User: An arginine on one helix of my target, an HTH arsR-type domain-containing protein, lies against the CDR3 loop of a nanobody binder.

The target sequence is: MPDPSPEQPLYEIKANLFKALAHPARIRVLEILSTNGEPTAVSELLTATELEPTLLSQHLGVLKRHHVVTGNRTGNAVFYELAHPKISDLLVIARTFLIDTLGAQREQFDAISSLPPVTPR

The starting nanobody is: QVQLVESGGGLVQPGGSLRLSCAASGFTSPILATNWYRQVPGQGLEWVTSILRSGLTLYADSVKGRFTVSRDNPKSTVSLQMNSLKPEDTGVYYCMAFPNAGLGPVHWGQGTQVTVSS

In silico complex, binder last:
Amino acid sequence: MPDPSPEQPLYEIKANLFKALAHPARIRVLEILSTNGEPTAVSELLTATELEPTLLSQHLGVLKRHHVVTGNRTGNAVFYELAHPKISDLLVIARTFLIDTLGAQREQFDAISSLPPVTPR
Amino acid sequence: QVQLVESGGGLVQPGGSLRLSCAASGFTSPILATNWYRQVPGQGLEWVTSILRSGLTLYADSVKGRFTVSRDNPKSTVSLQMNSLKPEDTGVYYCMAFPNAGLGPVHWGQGTQVTVSS
Repeated sequence: MPDPSPEQPLYEIKANLFKALAHPARIRVLEILSTNGEPTAVSELLTATELEPTLLSQHLGVLKRHHVVTGNRTGNAVFYELAHPKISDLLVIARTFLIDTLGAQREQFDAISSLPPVTPR
Repeated sequence: QVQLVESGGGLVQPGGSLRLSCAASGFTSPILATNWYRQVPGQGLEWVTSILRSGLTLYADSVKGRFTVSRDNPKSTVSLQMNSLKPEDTGVYYCMAFPNAGLGPVHWGQGTQVTVSS
């Protein structure tokens, strides 16, 4: 975590955590790591996210500074994984929450419960 | 190919019990969540309970204390124990599971009918 003071209220610490998560690229990285369930090479993250290397590195840096992921070098490759399995639970609960809250709107429900490929026309 | 198969539905009197099962096969990645939904006559699809890969369980308020979800990892089966059943629990129960936290499909079973009636 970024160095919180002992007097910092928990709701501020939680807000900083959620700010660290609040970017589509960072959510996508965490979804990939959560799905894989094991250390993932940066090269795989680049392919899956389609981000430029510098941009991915910046996003991984944010997640690492907030203790959401850990990075380790093995040989010439760097691998990342979730710092704690509860990060996966957070993402999974968010998915079920969106499925439940949008359930009365069937088309939106199908979209968030099932992600493309785009149906060709 | 990924399959979810529900079983254990049936006709039961109010106050009775049923145990549903959801058997999973064909997943190439660990399942992150298994969920139970029900289609109640005259109503939409309603979330009932979830069990996450971590073992965390979540319940709709309408079933807390009466329903218990559990997992048997060696059998790749999730069970839903339903006690103190009420007529309003009548519906088709579906399991839904996904191995991805965001992108990728969810998978549905075909459903099993639960009828609570005198």

How do they meet?

Reply: That arginine, target Arg95, hydrogen-bonds to the backbone of binder Asn100, Gly102 and Gly104. Binder Leu32, Leu52 and Phe98 gather around target Val92. Numbering is sequential along each chain, not by an antibody scheme. All structures and binding effects here are computed predictions, not experimental measurements. Each variant is compared with the baseline, the best design up to that point.

User: In CDR3, Pro99 grazes target Thr35, while Ala101 packs against target Glu31 and Leu91 and bonds to Thr35 through its backbone. What do P99Q and A101K do together?

Reply: The variant is inferior by the score. Gln99 finds no lasting contact. Lys101 adds target Ser34 and Val92 but loses the Thr35 bond, and the pose shifts. Lysine may be too long here, though the two edits cannot be separated.

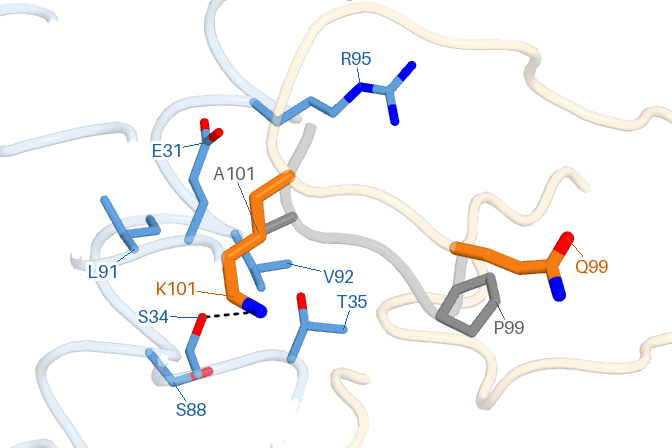
A101K and P99Q near target Glu31, Ser34 and Thr35, with old side chains gray, new ones orange and target residues blue. These views use one predicted model apiece and draw its polar contacts as dashes; a bond that most other predictions lack is treated as absent in the text.

User: Binder Asn100 rests on target Thr35, and its backbone bonds to target Arg95. What about N100D?

Reply: By the score it is superior, so N100D joins the baseline. Aspartate keeps both contacts, while binder Phe98 leaves target Thr96. A negative charge of the same size plausibly suits the nearby arginine, although no salt bridge appears.

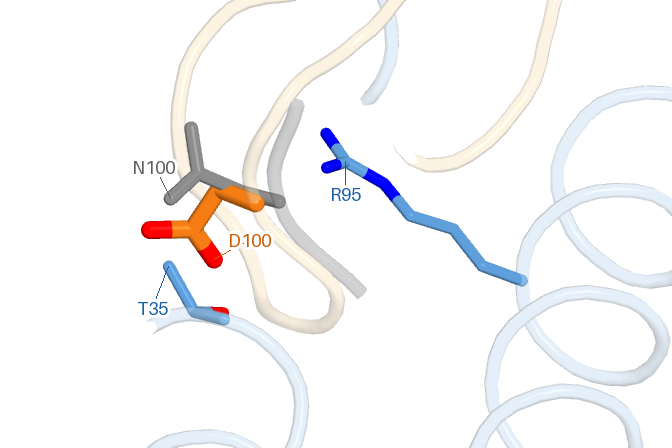
N100D beside target Thr35 and Arg95.

User: Phe98 in CDR3 lies against target Val92 and Arg95. How does F98Y fare?

Reply: It comes out inferior by the score. Tyrosine touches the same pair, but the pose moves. Its hydroxyl may be awkward to accommodate on this largely nonpolar patch.

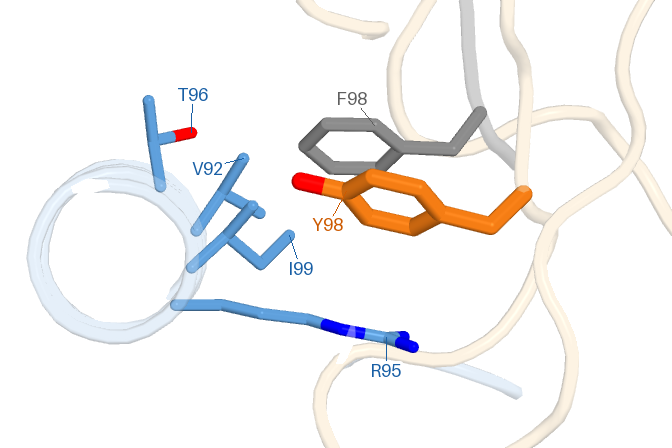
F98Y with target Val92, Arg95, Thr96 and Ile99.

User: Binder Gly102 makes a backbone hydrogen bond to target Arg95. What happens with G102N?

Reply: The score rates it far inferior. Asn102 keeps the bond and reaches target Glu31, but the pose shifts and framework Trp47 leaves target Asp100. The loop may need a backbone shape that glycine adopts most easily.

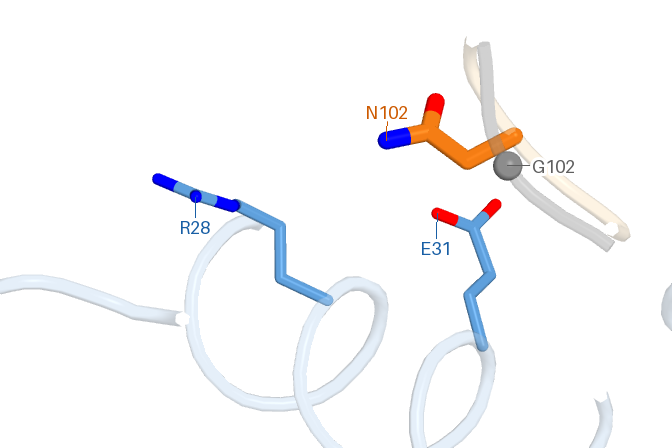
G102N near target Arg28 and Glu31.

User: Binder Gly104 bonds to target Arg95 in the same way. And G104D?

Reply: This variant is far inferior by the score. Asp104 retains its backbone bond, and binder Asp100 gains a hydrogen bond to target Thr35, but Gly102 loses its bond to Arg95. A side chain here probably distorts the turn around the arginine.

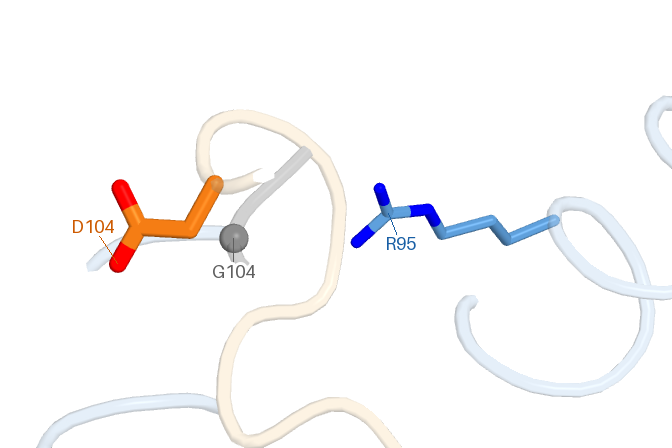
G104D beside target Arg95.

User: Suppose P99D and G102N come together, at the proline grazing target Thr35 and the glycine bonded to target Arg95?

Reply: The pair is inferior by the score. Asp99 still only grazes Thr35, and Asn102 again adds target Glu31. Binder Asp100 loses Thr35, and Trp47 loses target Asp100. The drop is smaller than for G102N alone, hinting that P99D softens it.

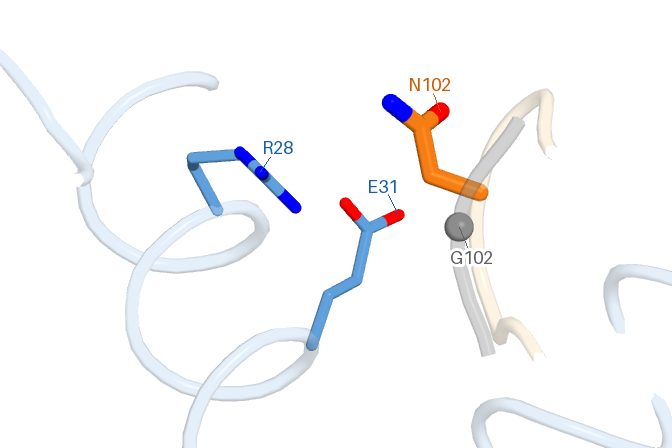
G102N with target Arg28 and Glu31.

User: Val106, late in CDR3, packs against target Ser113. What does V106R do?

Reply: By the score, it is inferior. Arginine contacts target Ile99 instead, Phe98 regains target Thr96, and Trp47 comes off target Asp100. A long, charged side chain may be a poor partner for isoleucine.

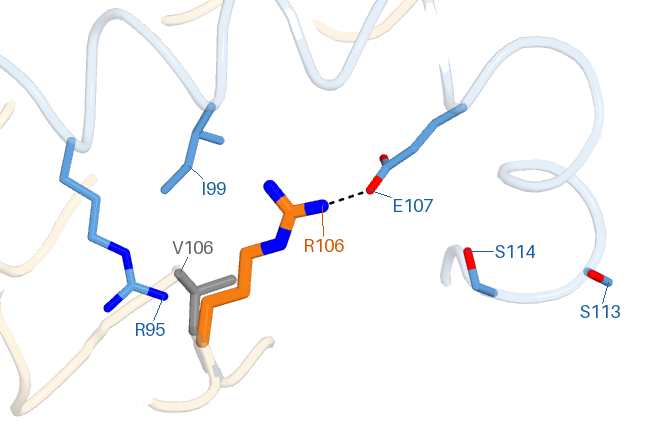
V106R among target Arg95, Ile99 and Ser113.

User: Binder Ala101 sits against target Glu31, with its backbone bonded to target Thr35. How about A101T?

Reply: The result is inferior by the score. Threonine trades both contacts for target Leu91 and Val92, and the pose shifts. Binder Asp100 gains a salt bridge to target Arg95, but Gly102 loses its bond there. As with lysine, extra bulk seems to displace the loop.

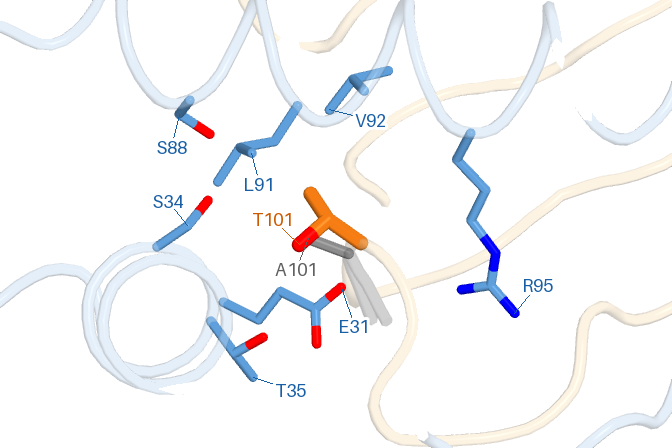
A101T near target Glu31, Thr35, Leu91 and Val92.

User: In CDR1, Leu32 touches target Val92. What comes of L32Y?

Reply: It ranks far inferior by the score. Tyrosine keeps Val92, adds target Ser34 and hydrogen-bonds to target Ser88, yet the pose changes and Trp47 loses target Asp100. The ring probably fits only by moving the whole binder.

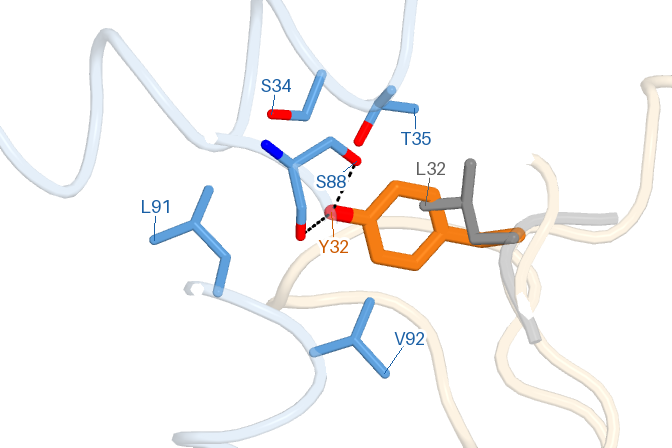
L32Y with target Ser34, Ser88 and Val92.

User: Ser29, also in CDR1, has no consistent contact with the target. What about S29R?

Reply: The score finds it superior, and the baseline now carries S29R with N100D. Arg29 packs against target Thr35. Its length likely lets it span a gap that serine cannot, without costing other contacts.

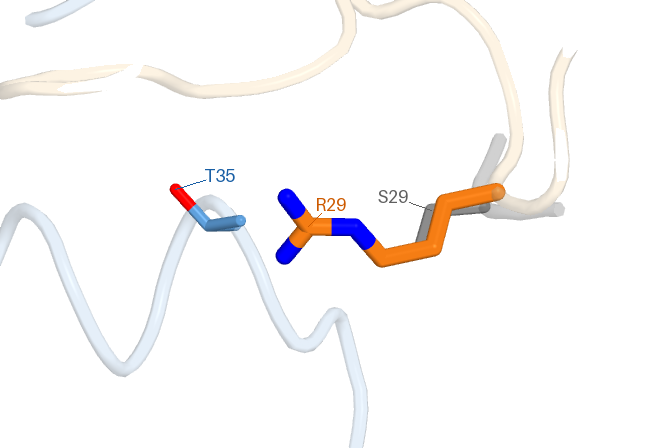
S29R beside target Thr35.

User: Pro105 in CDR3 just brushes target Arg95. How does P105F compare?

Reply: It is inferior by the score. Phenylalanine makes no firmer contact, and the pose shifts. Proline's rigid ring may help shape the loop next to Gly104.

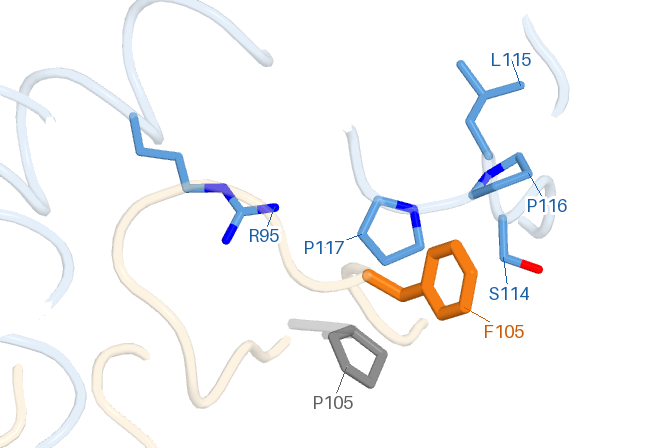
P105F with target Arg95, Leu115 and Pro116.

User: Binder Asp100 rests on target Thr35 and bonds to target Arg95, and Val106 now only skims target Arg95 and Ile99. What if D100V is paired with V106Y?

Reply: Together they are far inferior by the score. Val100 keeps both contacts, Tyr106 merely skims Arg95, and binder Leu103 loses target Arg28. Removing the negative charge may matter, but so may the bulky tyrosine.

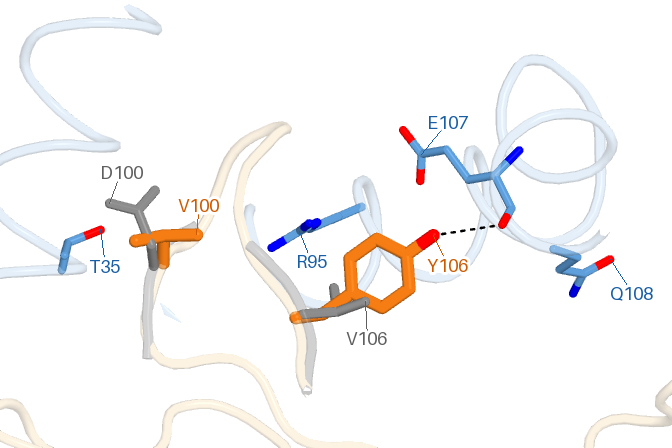
D100V and V106Y near target Thr35 and Arg95, with the old binder overlaid on the new pose.

User: Back at Pro105, with its light touch on target Arg95, what does P105W do?

Reply: By the score, this one is far inferior. Tryptophan reaches target Gln108, but the pose shifts and Gly102 loses its bond to Arg95. Both aromatic replacements fit the idea that proline supports the turn.

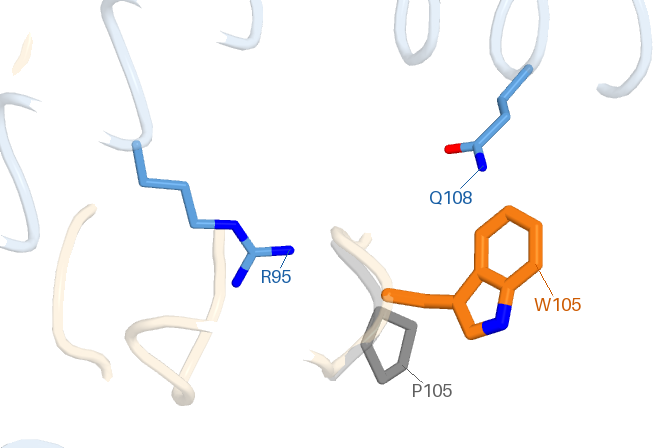
P105W near target Arg95 and Gln108, with the old binder overlaid on the new pose.

User: Ala101 contacts target Glu31 and Thr35, and Pro105 brushes target Arg95. What about A101Q with P105E?

Reply: The combination is far inferior by the score. Gln101 keeps alanine's contacts and adds hydrogen bonds to target Ser34, Ser88 and Val92, while Glu105 hardly engages. Meanwhile Leu32, Tyr37 and Leu52 lose their packing on target Val92, Asp100 and Ile93, respectively. The new bonds apparently cannot repay those losses, and either edit could be responsible.

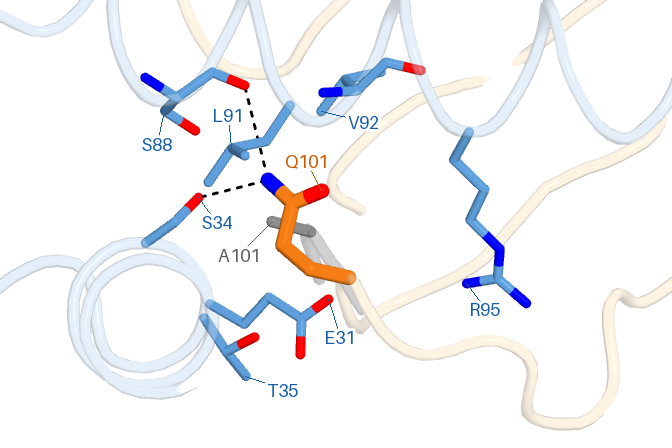
A101Q among target Glu31, Ser34, Thr35, Ser88 and Val92.

User: Phe98 lies on target Val92 and Arg95, and Val106 skims target Arg95 and Ile99. How do F98Y and V106K fare together?

Reply: They are far inferior by the score. The prediction settles on no reliable pose, so contacts cannot explain the result. F98Y alone and a positive charge at 106 each fall short earlier, so their costs may add up.

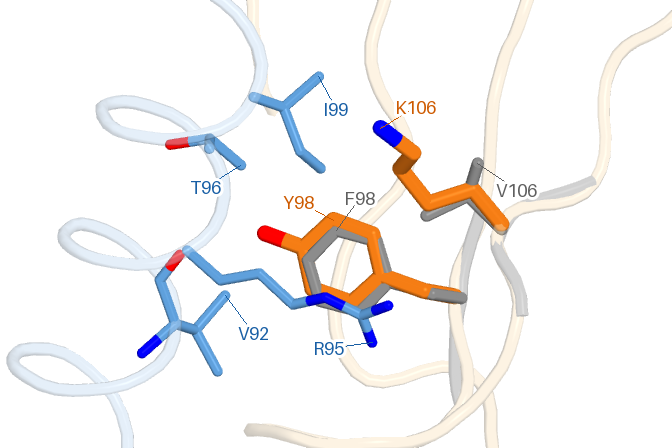
F98Y and V106K near target Val92, Arg95 and Ile99, with the variant overlaid on the earlier design's pose.

User: Ser50 in CDR2 makes no lasting target contact, and Pro99 grazes target Thr35. What do S50N and P99D give?

Reply: A variant superior by the score, so both enter the baseline. The pose shifts, but Asn50 stays out of steady contact and Asp99 still only grazes Thr35. The contacts do not explain the gain, and neither edit is tested alone.

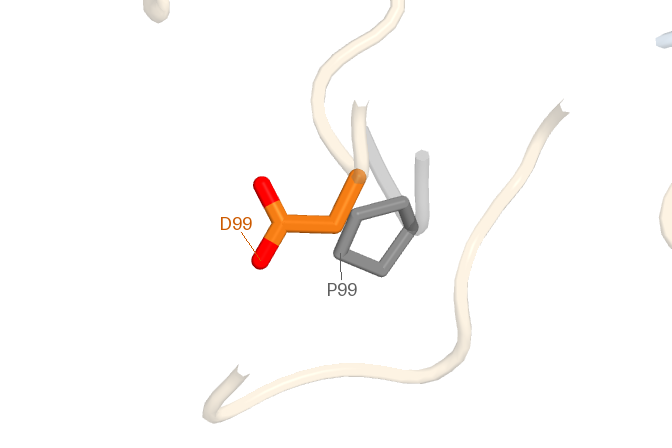
P99D, with no target residue close enough to be drawn.

User: Binder Asp100 still packs against target Thr35, with its backbone bonded to target Arg95. What about D100S?

Reply: The score places it as inferior. Serine keeps the backbone bond and swaps packing on Thr35 for a hydrogen bond. With aspartate ahead of both asparagine and serine, its charge is the likely advantage.

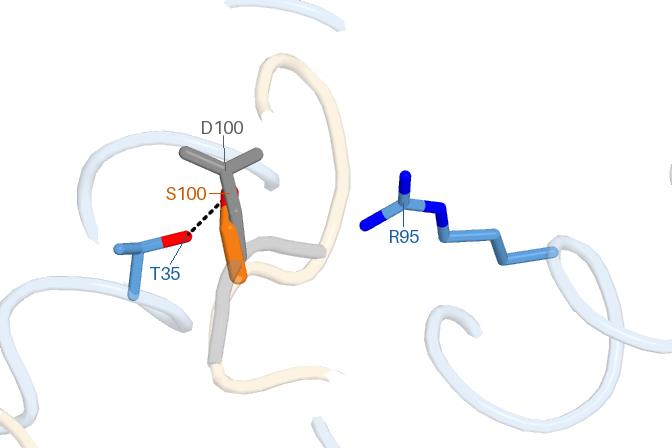
D100S beside target Thr35 and Arg95.

User: Ala33 in CDR1 makes only faint contact with target Val92. What happens with A33P?

Reply: It is far inferior by the score, and no dependable pose emerges. Proline removes a backbone NH and restricts the chain, so it may disturb the nanobody's structure beside Leu32.

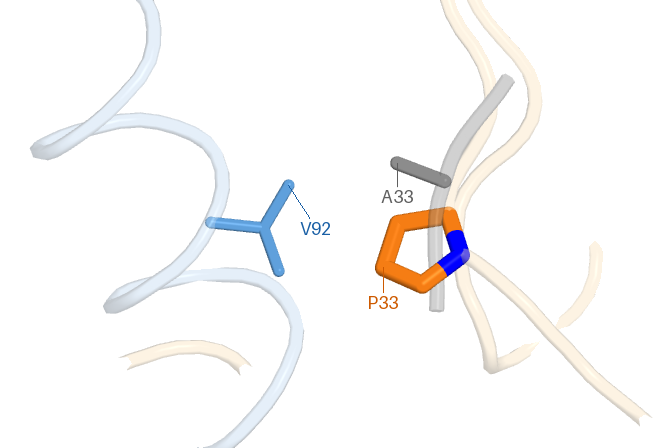
A33P near target Val92.

User: Which design is best overall?

Reply: The one carrying S29R, S50N, P99D and N100D. It is far superior to the start by the score, and its interface is predicted with confidence.

Its sequence is: QVQLVESGGGLVQPGGSLRLSCAASGFTRPILATNWYRQVPGQGLEWVTNILRSGLTLYADSVKGRFTVSRDNPKSTVSLQMNSLKPEDTGVYYCMAFDDAGLGPVHWGQGTQVTVSS

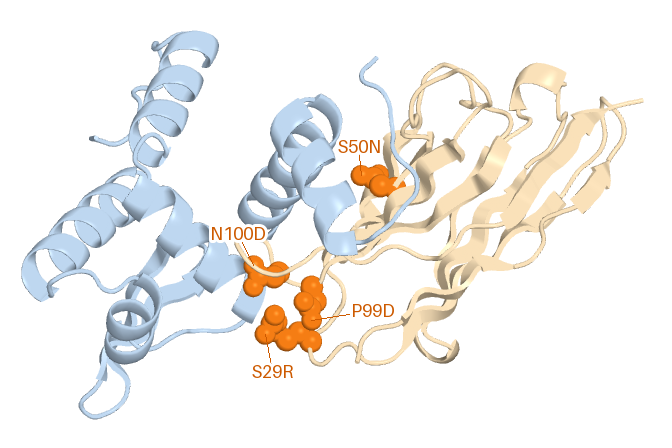
The final complex, with the target pale blue, the binder pale orange and side chains that differ from the start as orange spheres.

User: So what does this target want from a binder?

Reply: The predictions favor a compact CDR3 turn that offers target Arg95 backbone hydrogen bonds from positions 100, 102 and 104. That means aspartate at 100, glycine at 102 and 104, a small alanine at 101 and proline at 105, with Leu103 resting on target Arg28.

Around target Val92, they favor the nonpolar Leu32, Leu52 and Phe98. Polar groups hold the edges, with binder Ser54 bonded to target Asp89 and Tyr37 to target Asp100. A long arginine at 29 reaches target Thr35, and framework Tyr94 and Trp108 meet target Pro116 and Leu115. Asn50 and Asp99 are favored as a pair.

The predictions argue against side chains on the two glycines, extra bulk at 32, 101 or 105, tyrosine at 98, proline at 33 and a positive charge at 106. Added contacts tend not to pay when they displace the turn around target Arg95 or loosen the packing beside it.